The target is a bacterial methylmalonyl-CoA mutase, possibly a single domain of it: MNSKKKIKVLIAKVGLDGHDRGARVISQMLRDKGMEVVYTGTLQTPHTVVKTAEEEDVDVIGLSFLAGGHITHTKSIIDLLNEKKLDDILIILGGVIPKQDIPILKELGVSEVFRADSGIESIVKHIHDYT

The starting binder is an antibody Fv: VH: DVQLQESGPSLVKPSQTLSLTCSVTGDPSLVRFLSWIRKFPGNRLEYMGYVIADDRTSYNPSLKSRISITRDTSKNQYYLDLNSVTTEDTATYYCANLQLSYWGQGTLVTVSA VL: DIVLTQSPATLSVTPGNSVSLSCRASQSVYDRLHWYQQKSHESPRLLIKYANELQSGIPSRFSGSGSGTDFTLSINSVETEDFGMYFCQQIKRMPKTFGGGTKLEIK

Predicted starting complex, target first:
């Protein structure tokens, strides 16, 4: 019997941030590490992110922020996941996140925040350790 | 350097609304978002809830129908309203930042006929 | 709700000796566990965050370890100012529940 468990990651950019180069690079790097990646593109809403996460049965949601909104949008996504009883999905953030906001995000339910100087290996390790 | 101070009544009758204020003085960047916590007689701590940006809240489900946490950013004040109190709501009430690294001194509220 | 069980309920120690306090979670909280001290007539004080990170201003005789469901707060060479209540708290899921506490007392 061949049993193959492939971690499925949703990568999304929420709000009015149209810059997606980093999210596309991270998506490809995760695929190169053997993960299945759904990249939703830019200009997503909390609702569309959660809908896609449910429909695709993802293990991880990765949120990329370059232009703020990370606290309020992340809170909205977490609330929607809880309402749908999808609170076991791992939530990670990346992009330009002020250092002082990292403890706040973790108190809201974010598993880890990967700043621009994080390497792909640390992201992959975290996902494997917590899924 | 920041200080948090709870204020409000020390005695509330059953069925009334308990209303408390948390005043934040000093460096506001150290307390951006606020939590309310209470300690019952017998040393049991209960997390009540928090308020963050855009007045988004999260409440302990056991209190969800009775609790409201609000803020007035122009006054650096945060408010706790707990409706329909009973004697079981007798506790010391604390405000603290979201990370619970800065705490007020606490205020004892007794609910009694 | 995630239940945190602290043991022992009371721990008597002679100053200078070392102690360990246990906190066990009813389900995994990963490293999302904090430790607090509360002395008589004082507010709680954050000691350890994220299982093992010492909060700024807390003496190095305090340390935390563990992950998942089993966590330990260690105090090396207990001092007289350390007596009081100790609480763990999980922050993985709302409500952010506290443990029932361990009373650290002299003797």
């Amino acid at each position: 019997m061949n049993s193959k468990k492939k971690i499925k990651v949703l990568i999304a950019k929420v709000g009015l941030d149209g810059h997606d180069r980093g999210a596309r690079v991270i998506s490809q790097m995760l695929r190169d590490k053997g993960m299945e990646v759904v990249y939703t593109g830019t200009l997503q809403t909390p609702h569309t992110v959660v809908k896609t996460a449910e429909e695709e049965d993802v293990d991880v949601i990765g949120l990329s922020f370059l232009a703020g909104g990370h606290i309020t949008h992340t809170k909205s996504i977490i609330d929607l996941l809880n309402e749908k009883k999808l609170d076991d999905i791992l939530i990670i953030l990346g992009g330009v996140i002020p250092k002082q906001d990292i403890p706040i995000l973790k108190e809201l339910g974010v598993s880890e925040v990967f700043r621009a100087d994080s390497g792909i290996e640390s992201i992959v390790k975290h996902i494997h350790d917590y899924t | 350097d920041v200080q948090l101070q709870e204020s409000g009544p020390s005695l509330v009758k059953p069925s009334q609304t308990l209303s408390l204020t948390c005043s934040v003085t000093g460096d506001p960047s150290l307390v951006r978002f606020l939590s309310w916590i209470r300690k019952f007689p017998g040393n049991r701590l209960e997390y009540m809830g928090y308020v963050i940006a855009d007045d988004r809240t999260s409440y302990n489900p056991s209190l969800k129908s009775r609790i409201s946490i609000t803020r007035d950013t122009s006054k650096n004040q945060y408010y706790l309203d707990l409706n329909s109190v009973t004697t079981e709501d007798t506790a010391t009430y604390y405000c603290a930042n979201l990370q619970l690294s800065y705490w007020g001194q606490g205020t004892l509220v007794t609910v009694s006929a | 709700d995630i239940v945190l069980t602290q043991s022992p309920a009371t721990l008597s120690v002679t100053p200078g000796n070392s102690v360990s306090l246990s906190c066990r979670a009813s389900q995994s909280v990963y490293d999302r566990l904090h430790w607090y001290q509360q002395k008589s007539h004082e507010s709680p004080r954050l000691l350890i965050k994220y299982a093992n990170e010492l909060q700024s201003g807390i003496p190095s005789r305090f340390s935390g370890s563990g992950s998942g469901t089993d966590f330990t707060l260690s105090i090396n060479s207990v001092e007289t100012e350390d007596f009081g209540m100790y609480f763990c708290q999980q922050i993985k899921r709302m409500p952010k529940t506290f443990g029932g506490g361990t009373k650290l007392e002299i003797k």

The site spans target helices bearing I71, K75 and D101 to L108, an acidic loop at D87 and D88, and Y130. Heavy- and light-chain residues carry H: and L:, target residues have no prefix, and each chain is numbered sequentially. All structures and binding outcomes are computed, not measured. Each step modifies the reference, the best design so far.

Problem: L:R32 lies against K106 and hydrogen-bonds to the V110 and S111 backbone, while L:K96 salt-bridges E107. Is L:R32L/L:K96H a stronger or weaker binder than the reference?

Solution: Much weaker, by prediction. No reliable pose emerges, so contacts cannot explain the loss.

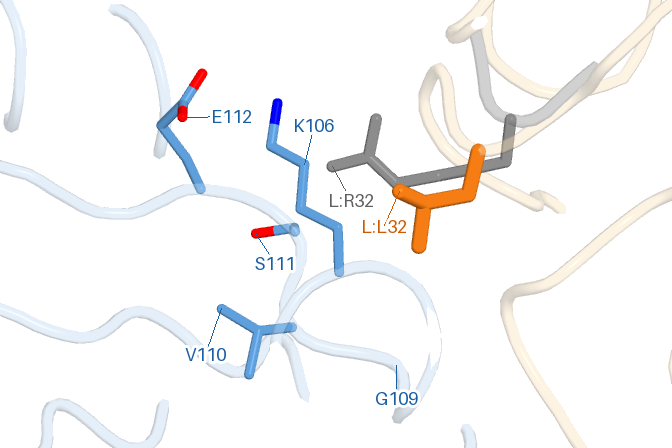
L:R32L near K106 and S111, with the old side chain gray, the new one orange and target residues blue. Each close-up shows one of several predicted models, with close polar atoms joined by dashes; the discussion ignores those that don't recur across predictions.

Problem: In CDR-H2, H:R56 touches K75 and S76 and salt-bridges D79. In CDR-L3, L:R93 pairs with D87 and D88. Should H:R56W/L:R93L be considered a gain-of-binding variant?

Solution: No, it is predicted to lose binding. Tryptophan rests on K75 and S76, and leucine on D87, but packing probably cannot replace the salt bridges.

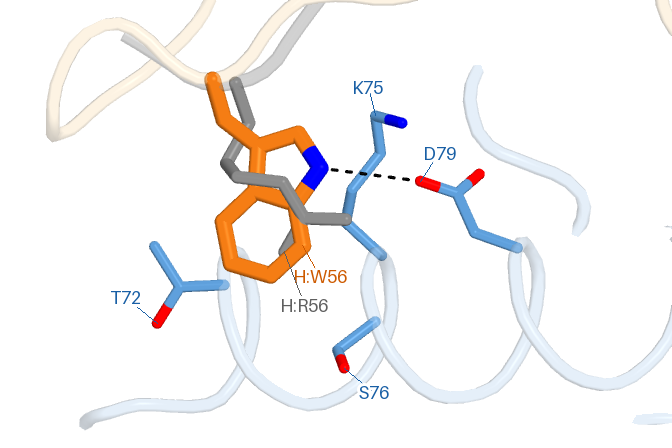
H:R56W near K75, S76 and D79.

Problem: H:L98 packs against I104 and E107, L:Y30 against Y130, and L:I91 and L:K96 meet E107. Is H:L98I/L:Y30W/L:I91Q/L:K96H beneficial, detrimental or neutral?

Solution: Neutral in the model. Tryptophan adds contact with L90 and S111, perhaps offsetting a looser H:I98 and the lost bonds from positions L:34 and L:96 to E107.

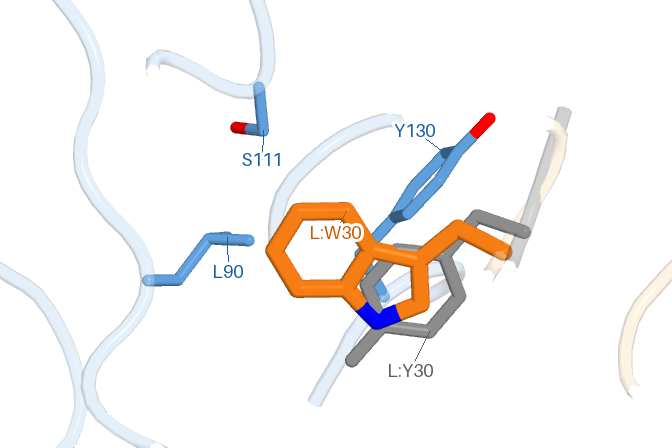
L:Y30W near L90, S111 and Y130.

Problem: H:R32 and L:R93 pair with D101 and the acidic loop, respectively. H:Y50 covers K75 and L108, and H:L98 meets I104. Does H:R32T/H:Y50R/H:L98F/L:R93N strengthen or weaken binding?

Solution: Predicted binding weakens greatly, with no dependable pose. Removing salt bridges while placing arginine near K75 may be responsible.

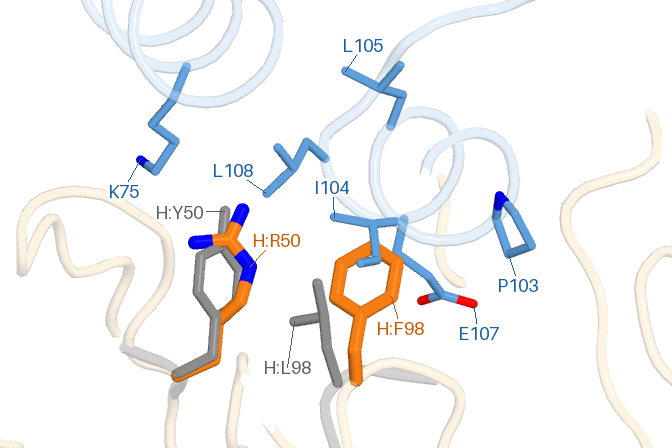
H:L98F/H:Y50R laid onto the reference's pose, near K75, I104 and L108.

Problem: H:F33 sits on I71 and I104, H:Y50 on K75 and L108, and H:A53 and H:D54 graze T72. Does H:F33W/H:Y50R/H:A53E/H:D54E gain binding?

Solution: No, the computed loss is large, and the pose is uncertain. H:Y50R, shared with the previous step, is a suspect but is never tested alone.

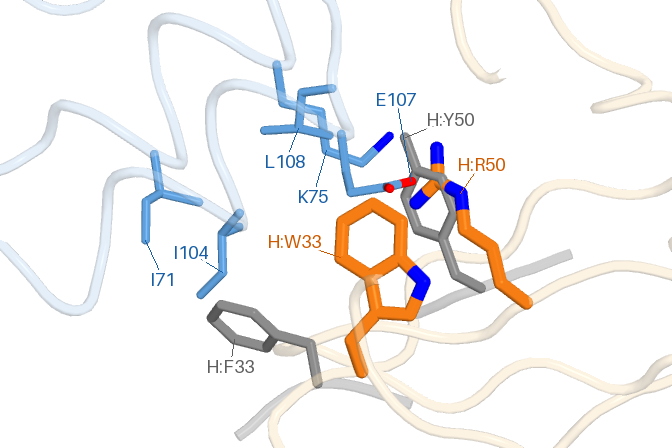
H:F33W/H:Y50R near I71, K75, I104 and L108.

Problem: L:Y50, in CDR-L2, leans on K106. Which label fits L:Y50L: beneficial, detrimental or neutral?

Solution: Neutral, as modelled. Leucine hardly reaches K106, suggesting that the ring contributes little.

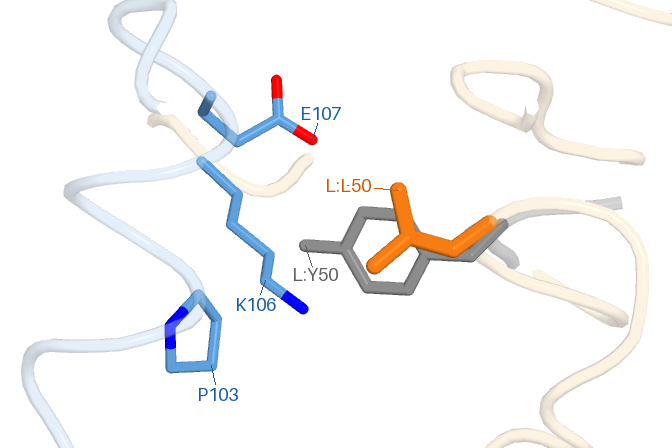
L:Y50L near K106.

Problem: H:F33 covers I71 and I104, H:S58 brushes K75, L:Y30 meets Y130, and L:R93 pairs with the acidic loop. Is H:F33K/H:S58N/L:Y30T/L:R93E stronger or weaker?

Solution: It is expected to be far weaker, and cannot be placed with confidence. Lysine on a hydrophobic patch and glutamate facing aspartates are both plausible causes.

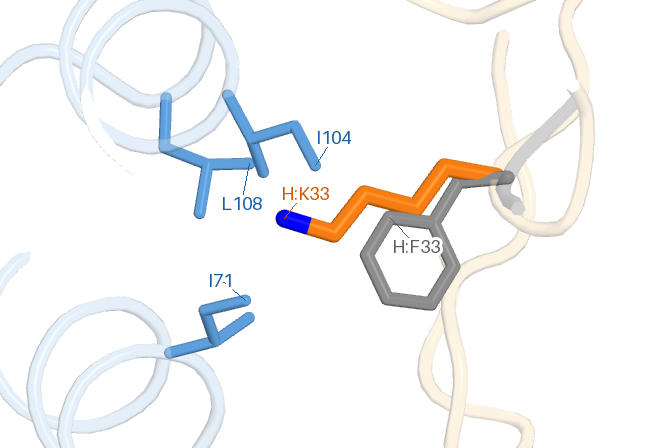
H:F33K laid onto the reference's pose, near I71 and I104.

Problem: H:A53, in CDR-H2, only skims T72. Is H:A53E a gain-of-binding variant?

Solution: Yes, it gains predicted binding and becomes the reference. Glutamate packs against I71 and hydrogen-bonds to T72's side chain and backbone, apparently supplying reach and polarity that alanine lacks.

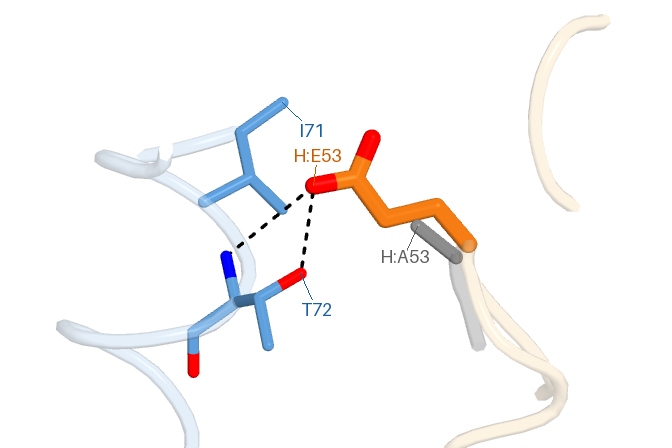
H:A53E near I71 and T72.

Problem: H:R56 hydrogen-bonds to S76, H:Q99 touches E107, L:K92 grazes D87, and L:R93 salt-bridges it. Is H:R56Q/H:Q99E/L:K92R/L:R93K beneficial, detrimental or neutral?

Solution: Beneficial in the model, and all four substitutions carry forward. H:Q56 bonds to the T72 backbone, L:R92 bonds to the D87 backbone, and L:K93 pairs with both D87 and D88, while H:E99 makes little contact. A better grip on the acidic loop may help, though no substitution is isolated.

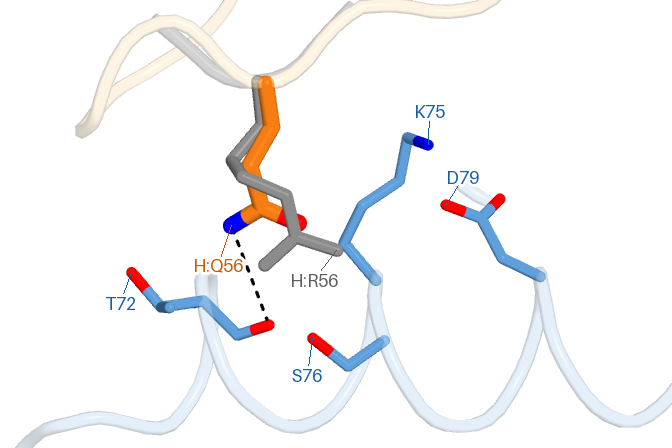
H:R56Q near T72, K75 and S76.

Problem: H:S58 lightly touches K75, and H:E99, in CDR-H3, skims P103, I104 and E107. Is H:S58R/H:E99R stronger or weaker than the reference?

Solution: Far weaker, by prediction. H:R58 salt-bridges D79 and H:R99 packs against P103 and E107, but H:D54 and H:Q56 lose their hydrogen bonds to T72. The bulky arginines may shift the heavy chain.

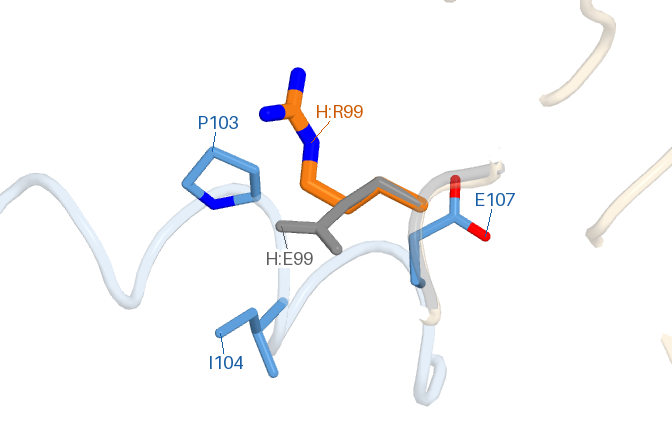
H:E99R near P103, I104 and E107.

Problem: In CDR-L1, L:Y30 packs against Y130 and bonds to its backbone, while L:R32 bonds to the S111 backbone close to K106. Does L:Y30N/L:R32A gain binding?

Solution: Yes, computed binding improves, and this becomes the reference. Alanine makes no lasting contact, L:N30 and L:D31 meet Y130, and L:R92 gains the D88 backbone. Relieving repulsion with K106 may contribute, but L:R32L also removes that charge and fares badly alongside L:K96H, so the replacement or its context probably matters.

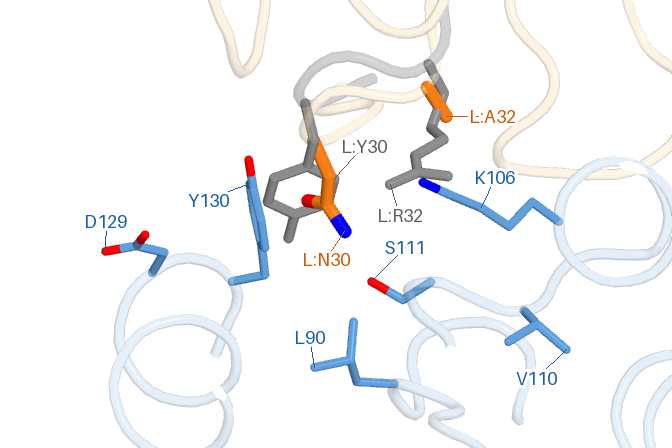
L:R32A/L:Y30N near K106, S111 and Y130.

Problem: H:D54 hydrogen-bonds to T72. Is H:D54A beneficial, detrimental or neutral?

Solution: Predicted to be neutral, so the reference stays. Alanine lets go of T72, but H:Q56 picks up T72 and S76, possibly compensating.

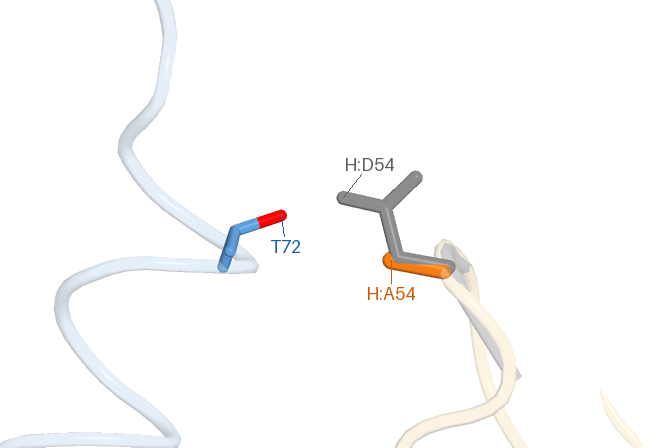
H:D54A near T72.

Problem: H:Q56 rests on K75, and L:K96 binds E107's side chain and backbone. Does H:Q56D/L:K96H bind more strongly or more weakly?

Solution: Much more weakly in the model, with no trustworthy pose. Aspartate might be repelled by D79. L:K96H is also suspect, although one earlier combination tolerates it.

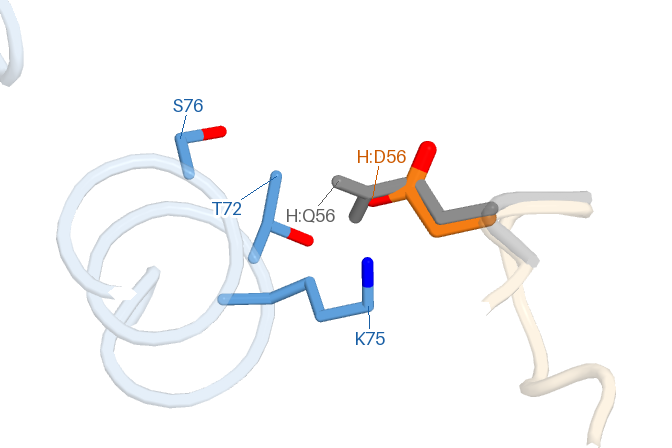
H:Q56D laid onto the reference's pose, near T72, K75 and S76.

Problem: L:Y50 lies on K106, and L:K93 pairs with D87 and D88. Should L:Y50W/L:K93L count as a gain of binding?

Solution: No, predicted binding falls sharply. Tryptophan still meets K106 and leucine touches D87, but the salt bridges and L:R92's bond to D88 vanish. Every variant without a positive charge at L:93 does worse, suggesting that the loop needs one.

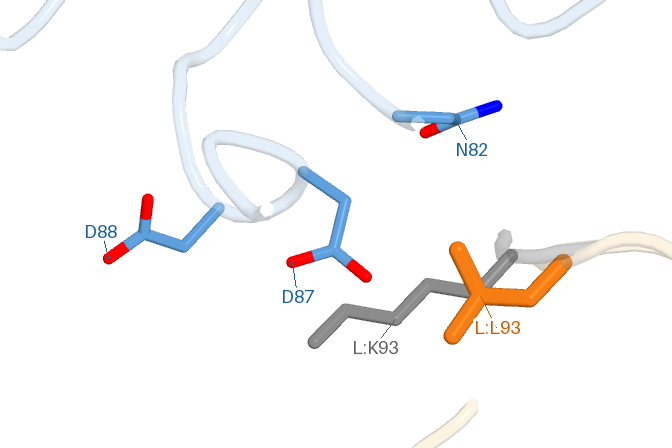
L:K93L near D87 and D88.

Problem: H:E53 holds I71 and T72, and H:S58 grazes K75. Is H:E53V/H:S58D beneficial, detrimental or neutral?

Solution: Detrimental, as computed. Valine makes no stable contact, aspartate sits near the like-charged D79, and H:F33 slips off I71 and I104. Both lost hydrogen bonds and repulsion probably contribute.

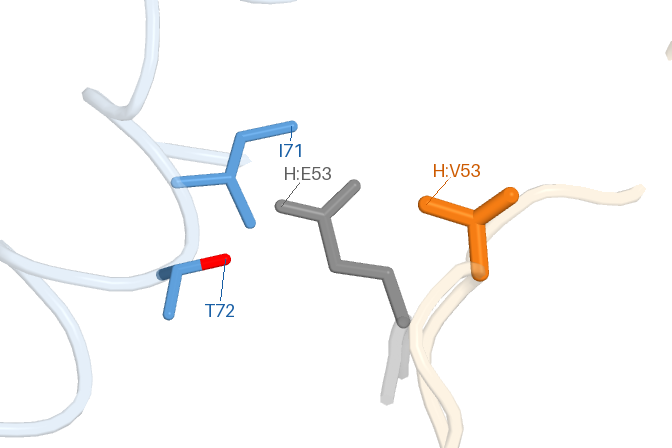
H:E53V near I71 and T72.

Problem: L:H34 hydrogen-bonds to E107. Is L:H34M stronger or weaker than the reference?

Solution: Neither, it is predicted to be about on par. Methionine scarcely reaches E107, so that bond seems dispensable, perhaps because L:K96 still holds the glutamate.

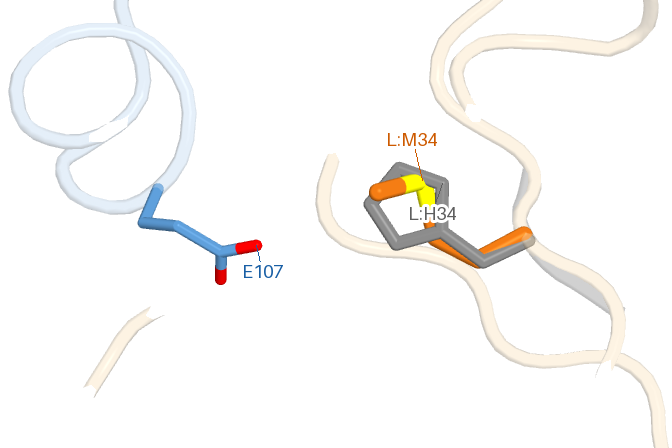
L:H34M near E107.

The best design carries H:A53E/H:R56Q/H:Q99E/L:Y30N/L:R32A/L:K92R/L:R93K and is predicted to bind far better than the start, with a confidently modelled interface: VH: DVQLQESGPSLVKPSQTLSLTCSVTGDPSLVRFLSWIRKFPGNRLEYMGYVIEDDQTSYNPSLKSRISITRDTSKNQYYLDLNSVTTEDTATYYCANLELSYWGQGTLVTVSA VL: DIVLTQSPATLSVTPGNSVSLSCRASQSVNDALHWYQQKSHESPRLLIKYANELQSGIPSRFSGSGSGTDFTLSINSVETEDFGMYFCQQIRKMPKTFGGGTKLEIK

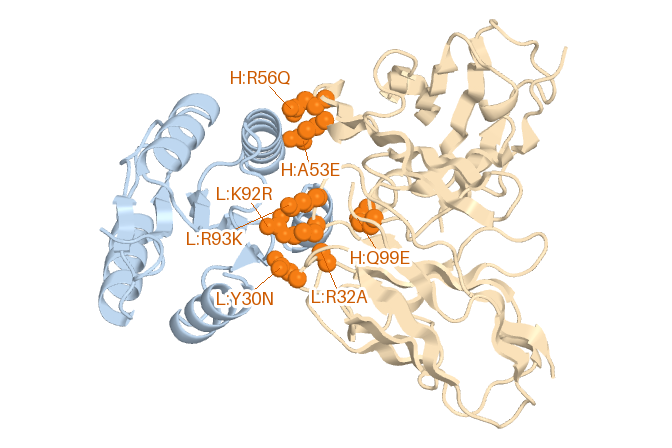
The final complex, with the target pale blue, the binder pale orange and the changed side chains as orange spheres.

The predictions favor a hydrophobic center edged by polar partners. H:F33, H:Y50, H:I52 and H:L98 cover I71, K75, I104 and L108, while H:R32 pairs with D101 and L:K96 with E107, though none is tested alone. The clearest single gain is glutamate at H:53, reaching T72. The D87/D88 loop appears to want a positive side chain at L:93, supported by arginine at L:92. Glutamine at H:56 and the smaller pair L:N30 and L:A32 succeed within combinations, while H:54, L:34 and L:50 each tolerate a substitution.

Judging from combined substitutions, the predictions disfavor charges at H:33, H:50 or H:58, aspartate at H:56, and any loss of positive charge at L:93.